# Reading a nanobody interface with a bacterial DUF192 protein

The starting design is a nanobody that rests all three of its binding loops, the CDRs, against a bacterial DUF192 domain-containing protein.

Target sequence: MHRFSVEVMRTDADRSRGLMYRRSMAADHGMLFDFERTEPVSMWMKNTYLSLDMLFIRADGLIARIAAETEPLSTAIIPSGEPVLAVLELNAGTAARLGLRTGDRVEHPLFRKGR

Starting nanobody: EVQLVESGGGLVQPGGSLRLSCAASGFSFSFVGSIHWVRRAPGKGEELVARIILFDGDTYYADSVKGRFTISADISKNTAYLQMNSLRVEDTAVYYCARLNGYGVSDDSIDELLHWGQGTLVTVSS

Modelled complex:
């Protein structure tokens, strides 16, 4: 089990800004984007200097996709590939270092546990 | 329910103008990443015509329409528009609007677009 302290992004303003312009993030920190509805979602790296691992998470908390080591400053679409509720952004390389894979479970109050 | 409904199509002469509307319901434009206009001409595939990123108003236009078409959005009305000027016969197509949920730019891909409307026919003919 691996713990992260997360900022939860729930508003349009918070989600749109995300980690833009940040120079660093602590190794045990992350940013959790709450998209409020289960749909395919897309992310980007606009104005984002930190390379990130993006975990696309279903409403039940299962990781659907990991986009690892994202390209700083890119505006290209990074798609979820399937319907998800949230995205967790971590420092690049975290998923590989901790062996995080699709199908792993993220525990957070945002996710419904089998209901 | 999220719904997108296009309107404003019709028959117009070459050189004429039309304004298409894409009315959204079930979500706020200030909440969703971008709205796209895509067209399908007879015997051809889909072509991304224009898109607007709702977060910052940034726009993209296909080379075939640059300088002639303008995409805009009125957040208070949950409606996006495509102003089409100096229309040509080759602009004849069914025009669809669709949304990207989230963020990102792909100027030549429609694979990630959702909630496609039913389309509105634009015919440019003398």
């Amino acid at each position: 089990m691996h713990r992260f302290s997360v900022e939860v992004m729930r508003t349009d303003a918070d989600r749109s800004r995300g980690l833009m312009y940040r120079r660093s993030m602590a190794a045990d920190h992350g940013m959790l984007f709450d998209f409020e509805r289960t749909e395919p979602v897309s992310m980007w790296m606009k104005n984002t200097y930190l390379s990130l691992d993006m975990l696309f998470i279903r409403a039940d908390g299962l990781i659907a996709r990991i986009a690892a080591e994202t390209e700083p400053l890119s505006t290209a679409i990074i798609p979820s590939g399937e319907p998800v509720l949230a995205v967790l952004e971590l420092n690049a390389g975290t998923a590989a270092r901790l062996g995080l894979r699709t199908g792993d479970r993220v525990e957070h109050p945002l996710f419904r546990k089998g209901r | 329910e999220v719904q997108l409904v296009e309107s404003g199509g019709g028959l117009v002469q070459p050189g004429g103008s039309l304004r298409l509307s894409c009315a959204a319901s079930g979500f706020s434009f200030s909440f969703v990443g971008s709205i796209h206009w895509v067209r399908r001409a007879p015997g051809k595939g889909e072509e991304l015509v224009a898109r607007i990123i709702l977060f910052d108003g940034d726009t993209y236009y296909a080379d075939s329409v640059k300088g002639r078409f303008t995409i805009s959005a009125d957040i208070s009305k949950n409606t996006a528009y495509l102003q089409m000027n100096s229309l040509r016969v080759e602009d004849t197509a069914v025009y669809y609007c669709a949304r990207l949920n989230g963020y990102g730019v792909s100027d030549d891909s429609i694979d990630e677009l959702l909630h496609w409307g039913q389309g509105t026919l634009v015919t440019v003919s003398s």

Numbering runs sequentially along each chain, without an antibody scheme. In CDR1, F31 lies against the target's helical residues D12 and R15. In CDR2, I53 meets target W44, and D56 forms a salt bridge with target K46. CDR3 pairs its backbone with target S42 and T75, lays Y103 against target S16, M43 and W44, and extends to target I77 and P79.

The structures and the shifts in binding described here are computed, and none has been checked by experiment. Each step ranks a variant of the nanobody against the baseline, the best design up to that point.

## The CDR3 flank and CDR2

What does E112Y do toward the end of CDR3?

It is predicted to improve binding and becomes part of the baseline. Glutamate touches target P79, while tyrosine covers both I77 and P79. A broad ring plausibly suits these nonpolar residues better than a carboxylate, even though the binder's H115 loses its hydrogen bond to target E39.

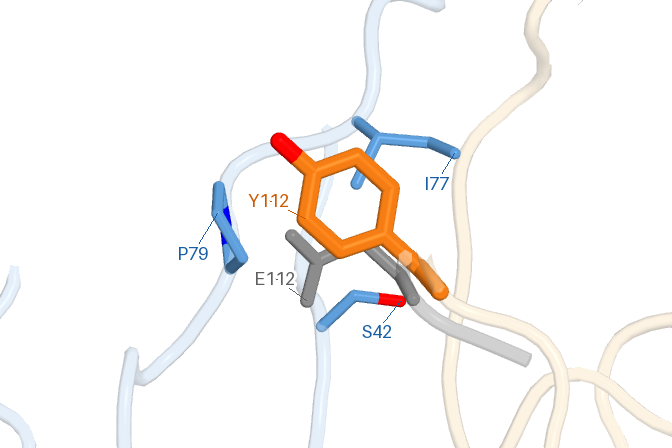
E112Y, with the old side chain in gray, the new one in orange, and target S42, I77 and P79 in blue. Here and below, any dashes link polar atoms that lie close in one sampled model; only those that persist from model to model count as bonds in the text.

How does F55I fare in CDR2?

Predicted binding improves, and the change is kept. Phenylalanine lies against target S16 and M20, whereas isoleucine meets K46. Elsewhere, the binder's V105 gains backbone hydrogen bonding with target I77, and its R99 loses a salt bridge to target E39. The benefit may therefore come from how the whole nanobody settles.

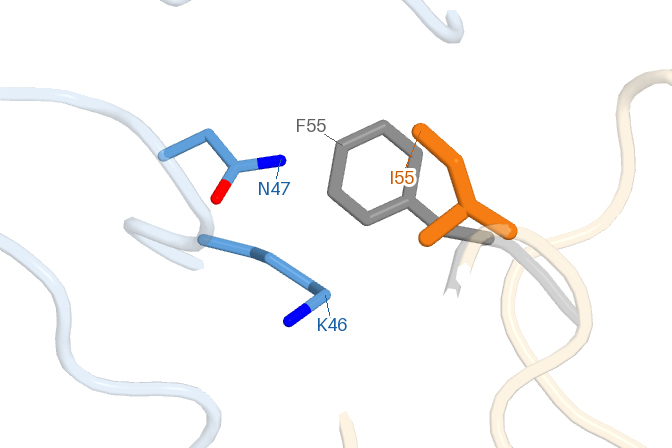
F55I near target K46 and N47, with the old binder laid onto the new pose.

What happens when Y112A trims the ring to a methyl group?

It is predicted to impair binding greatly, so tyrosine stays. Alanine only grazes target I77 and no longer reaches P79, and the backbone link from binder V105 to I77 disappears. This suggests that covering the patch matters, beyond simply removing the original charge.

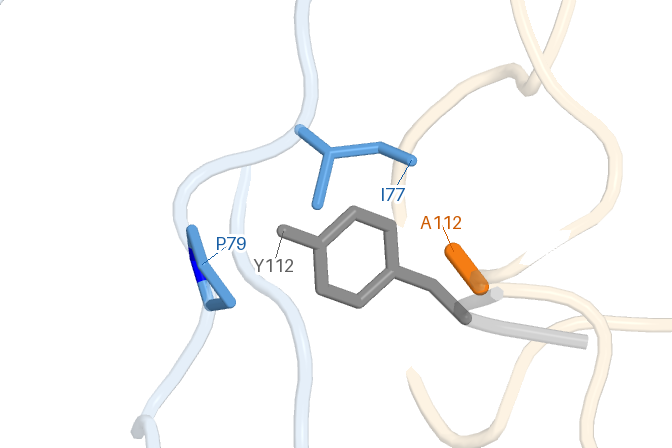
Y112A beside target I77 and P79.

And Y112S, which offers a hydroxyl on a short side chain?

Modelled binding is again greatly impaired, and the baseline holds. The variant cannot be placed reliably, so its contacts are unknown, but serine is probably too small and polar to replace a ring spanning target I77 and P79.

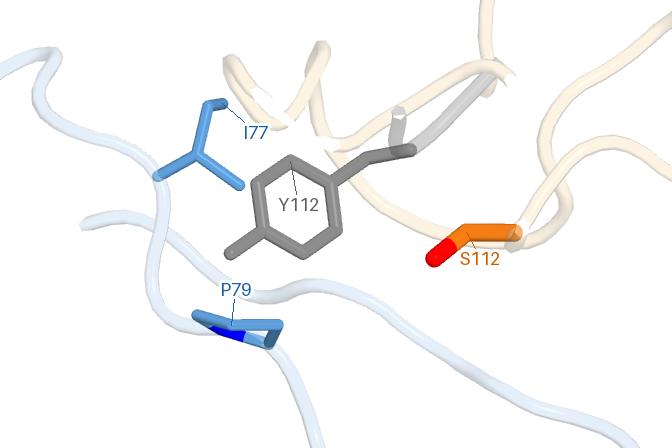
Y112S with target I77 and P79.

## Around the target's W44 and I77

What comes of adding a side chain in CDR1 with G33N?

The change is predicted to impair binding and is dropped. Glycine only brushes target W44, while asparagine rests against it. The added contact may cost more than it returns, since a polar amide pressed against a ring can lose water without gaining a hydrogen-bond partner.

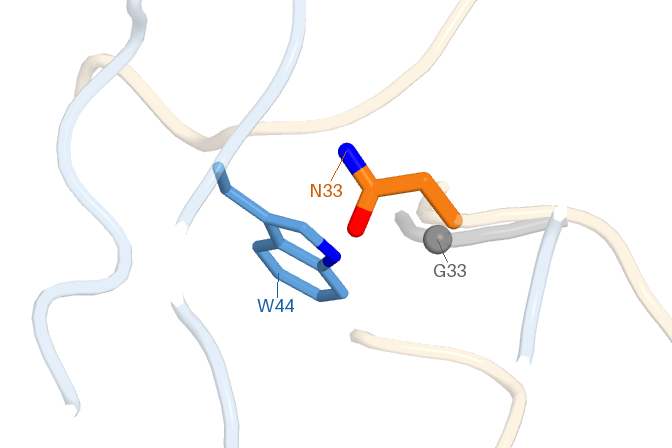
G33N next to target W44.

How does CDR3 respond to G104W?

A large impairment of binding is predicted, so glycine remains. It sits in light contact with target W44, T75 and I77, and the tryptophan variant has no dependable pose. There may be too little room for the ring, or the loop may need glycine's backbone freedom.

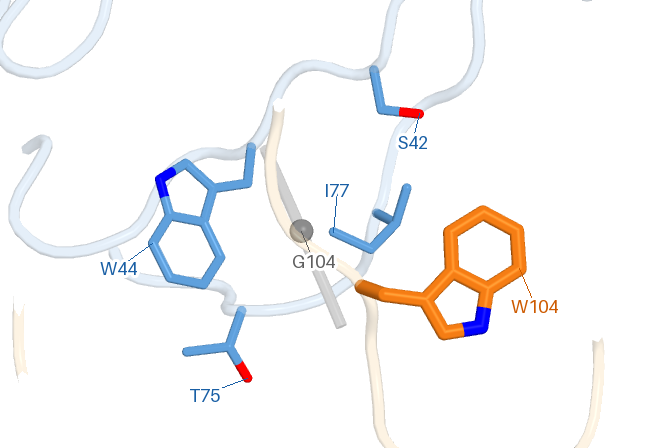
G104W among target S42, W44, T75 and I77.

What if Y103D exchanges an aromatic ring for an acid?

This is predicted to impair binding severely and is not kept. Tyrosine lies against target R15, S16, M43 and W44 and hydrogen-bonds to the S16 backbone. Aspartate retains M43, W44 and the backbone pairing with target S42, but loses the helix. The long ring appears to tie the target's helix and loop into one binding surface.

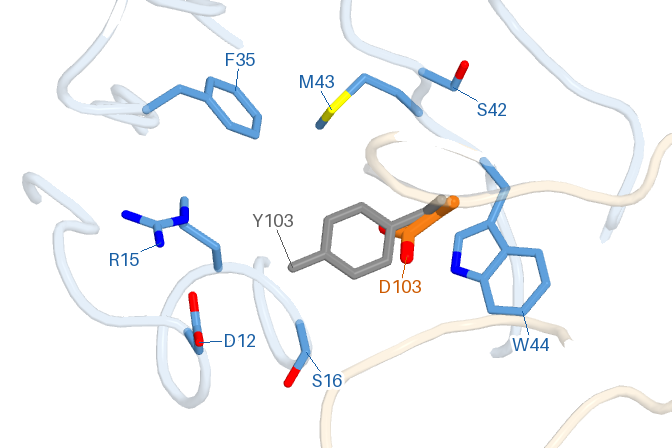
Y103D with target residues including R15, S16, S42, M43 and W44.

Where does S106F leave the design?

Its predicted binding is heavily impaired, and serine stays. Serine makes only glancing contact with target I77. Although phenylalanine generally pairs well with isoleucine, no trustworthy placement emerges, so crowding or a disturbed loop is only a possible explanation.

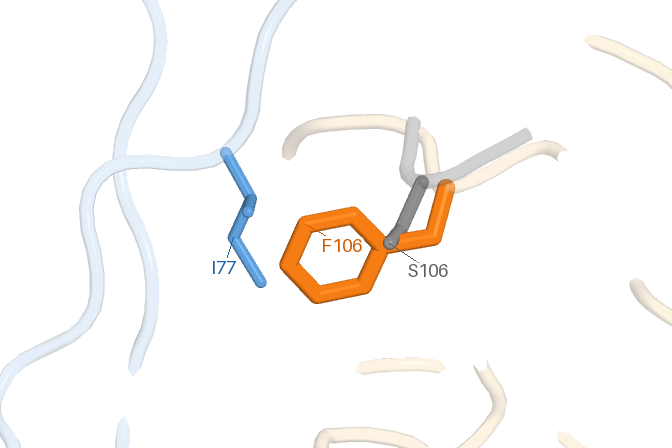
S106F beside target I77.

## Near the target's charged residues

What does N101F do in CDR3?

Predicted binding is essentially unchanged, and the baseline keeps asparagine. Its hydrogen bonds to target E39 and the P40 backbone give way to ring contacts with target F35, R37, E39 and V41, while backbone pairing with S42 survives. The binder's R99 also regains its salt bridge to E39. The gains seem to balance the losses.

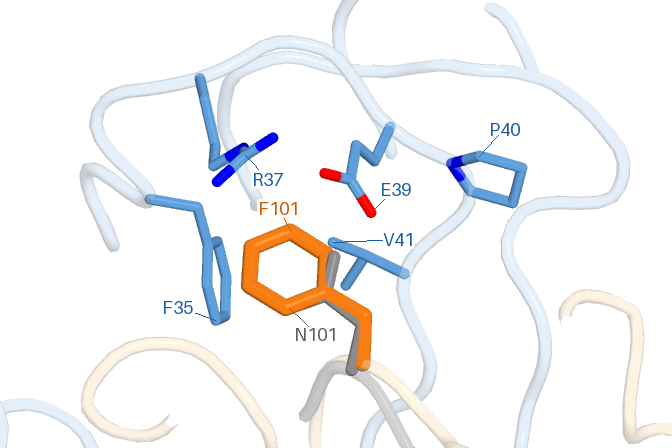
N101F among target F35, R37, E39, P40 and V41.

What is the effect of D56S, which removes a charge from CDR2?

It is predicted to impair binding sharply, so aspartate is retained. D56 forms a salt bridge with target K46, which neutral serine cannot do. Losing that pairing is the likely cause, although the variant's pose is too uncertain to show it.

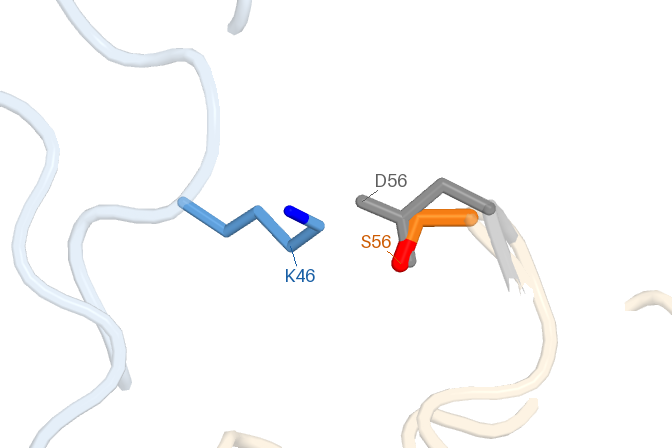
D56S near target K46, with the variant laid onto the earlier design's pose.

And F31D, which adds a charge to CDR1?

Computed binding is impaired, and the change is set aside. Phenylalanine rests on target D12 and A13. Aspartate gains a salt bridge with target R15 but also sits close to the negative D12. Repulsion and the loss of nonpolar surface probably outweigh the new pairing.

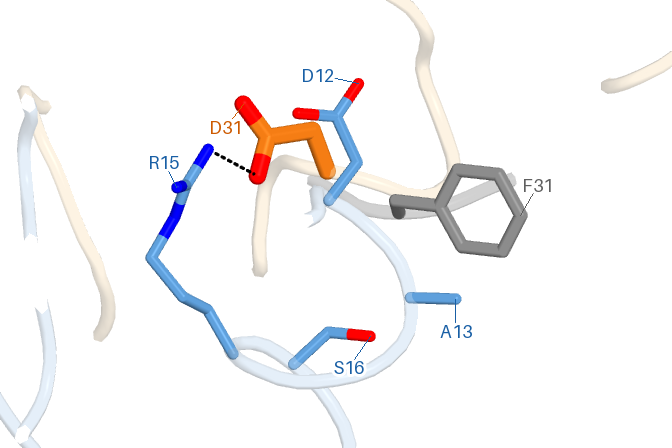
F31D against target D12, A13, R15 and S16.

## The nonpolar side chains of CDR1 and CDR2

How does I53M compare with the baseline?

It is predicted to impair binding, so isoleucine stays. In the baseline, this CDR2 residue touches target W44, K46 and T75, but methionine keeps only W44, and contacts shift elsewhere too. A compact, branched side chain may fit this junction better than a flexible one.

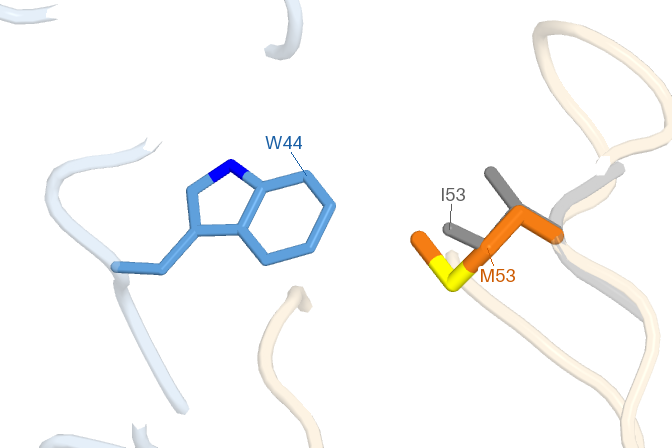
I53M near target W44, with the old binder laid onto the new pose.

What follows from F29L in CDR1?

It is predicted to improve binding greatly, and it joins E112Y/F55I in the baseline. Neither residue at position 29 touches the target consistently. The binder's F31 gains contact with target S16, while its V105 loses the backbone link to target I77. These contacts do not explain so large an effect, though leucine might let CDR1 adopt a more suitable shape.

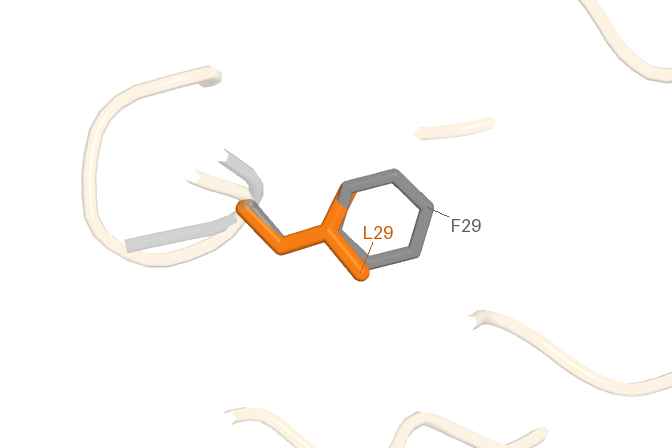
F29L, with no target residue close enough to be drawn.

What does the same exchange do nearby, as F31L?

Here it is predicted to impair binding greatly, and phenylalanine is kept. Leucine still meets target D12 and A13 but loses S16. Since aspartate also ranks below phenylalanine, the position seems to favor a broad aromatic face against the helix.

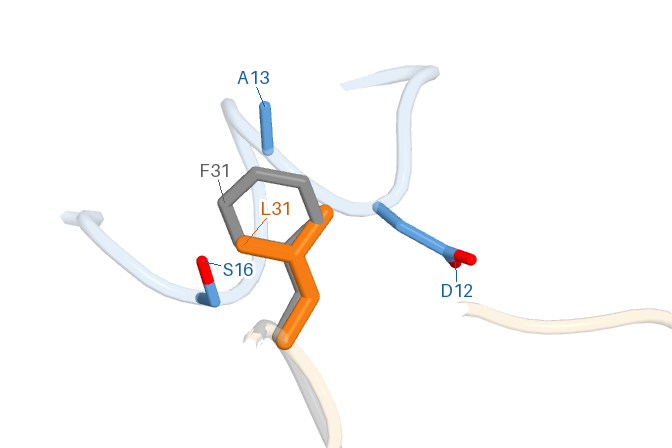
F31L against target D12, A13 and S16.

## Along the target's loops

How does G104I fare in CDR3?

Predicted binding is severely impaired, and the baseline is unchanged. Glycine skims target W44, T75 and I77, whereas the isoleucine variant cannot be positioned with confidence. Together with the tryptophan result, this points to tight space or a backbone shape that favors glycine.

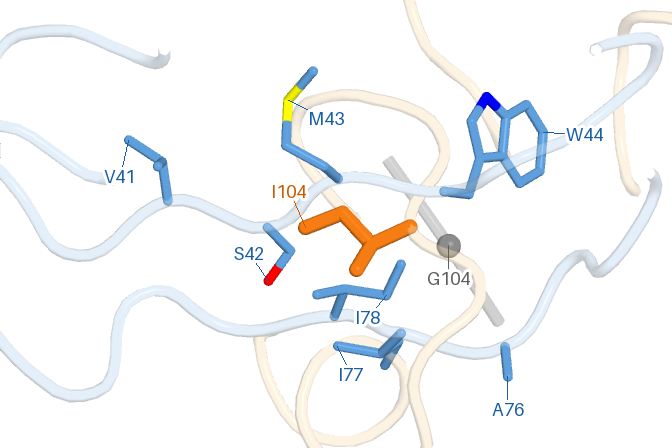
G104I near target S42, W44, A76 and I77, with the variant laid onto the earlier design's pose.

What happens when I55F restores the starting residue in CDR2?

The reversal is predicted to impair binding strongly, so isoleucine remains. Phenylalanine keeps the contact with target K46 and adds M20, so the contacts alone do not account for the drop. Both comparisons at this position favor isoleucine, perhaps because its shape lets the loop sit more comfortably.

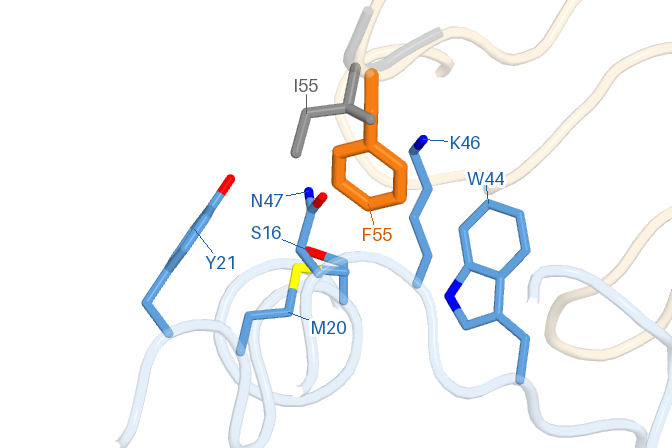
I55F among target S16, M20, Y21, W44, K46 and N47.

What does S106P do to the design?

It greatly impairs modelled binding and is not carried forward. Proline makes fuller contact with target I77 than serine does, but binder L100 loses I77 and binder I53 loses target T75. Proline restricts the backbone, so it may distort a stretch of CDR3 that also responds poorly to phenylalanine.

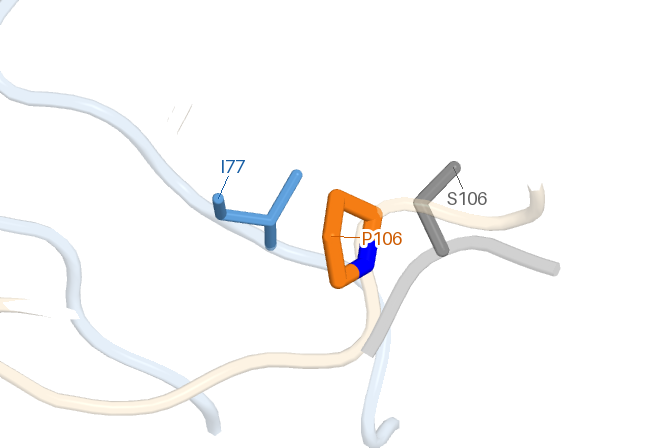
S106P beside target I77.

How does Y112T, with its short branched side chain, compare?

It is predicted to impair binding by a wide margin, and tyrosine stays. Threonine touches target I77 but misses P79. As with alanine and serine, the likely shortfall is in reach across the patch.

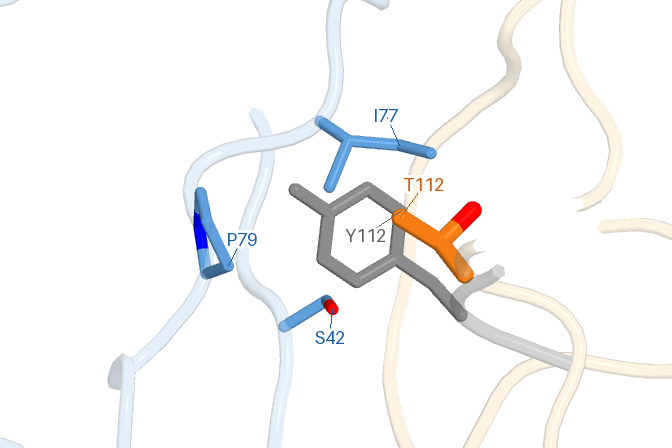
Y112T with target S42, I77 and P79.

## The interface as a whole

The best design in the series carries F29L/F55I/E112Y and is predicted to bind far better than the start, with a confidently modelled interface.

Its sequence: EVQLVESGGGLVQPGGSLRLSCAASGFSLSFVGSIHWVRRAPGKGEELVARIILIDGDTYYADSVKGRFTISADISKNTAYLQMNSLRVEDTAVYYCARLNGYGVSDDSIDYLLHWGQGTLVTVSS

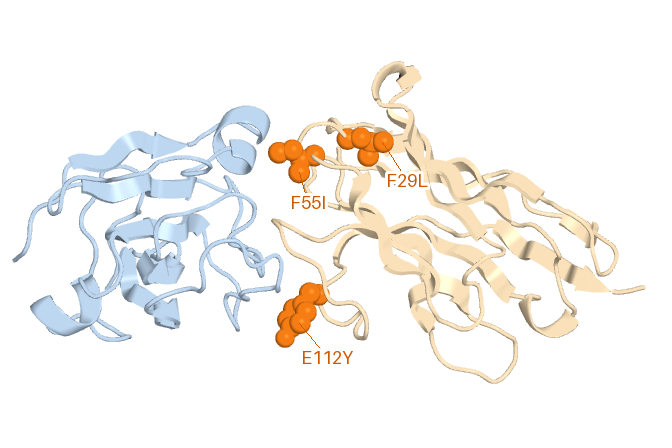
The whole final complex, with the target in pale blue, the binder in pale orange, and side chains that differ from the start as orange spheres.

The predictions favor aromatic side chains at three binder positions: F31 against the target's helix, Y103 between that helix and target M43 and W44, and Y112 across target I77 and P79. In CDR2 they favor branched nonpolar residues at 53 and 55, with an acid at 56 to pair with target K46. Leucine is preferred to phenylalanine at binder position 29, apparently for an indirect reason.

CDR3 also holds on through its backbone, with N101 and Y103 pairing with target S42, and V105 with target T75. Position 101 accepts either a hydrogen-bonding amide or an aromatic ring, while glycine at 104 and serine at 106 rank well above the replacements tried.

The predictions argue against shrinking the three aromatic residues, placing an acid beside target D12, neutralizing the binder's D56, or adding bulk at binder positions 33, 104 and 106. On this surface, an added contact seems to help only when its chemistry suits the site and the surrounding loops can accommodate it.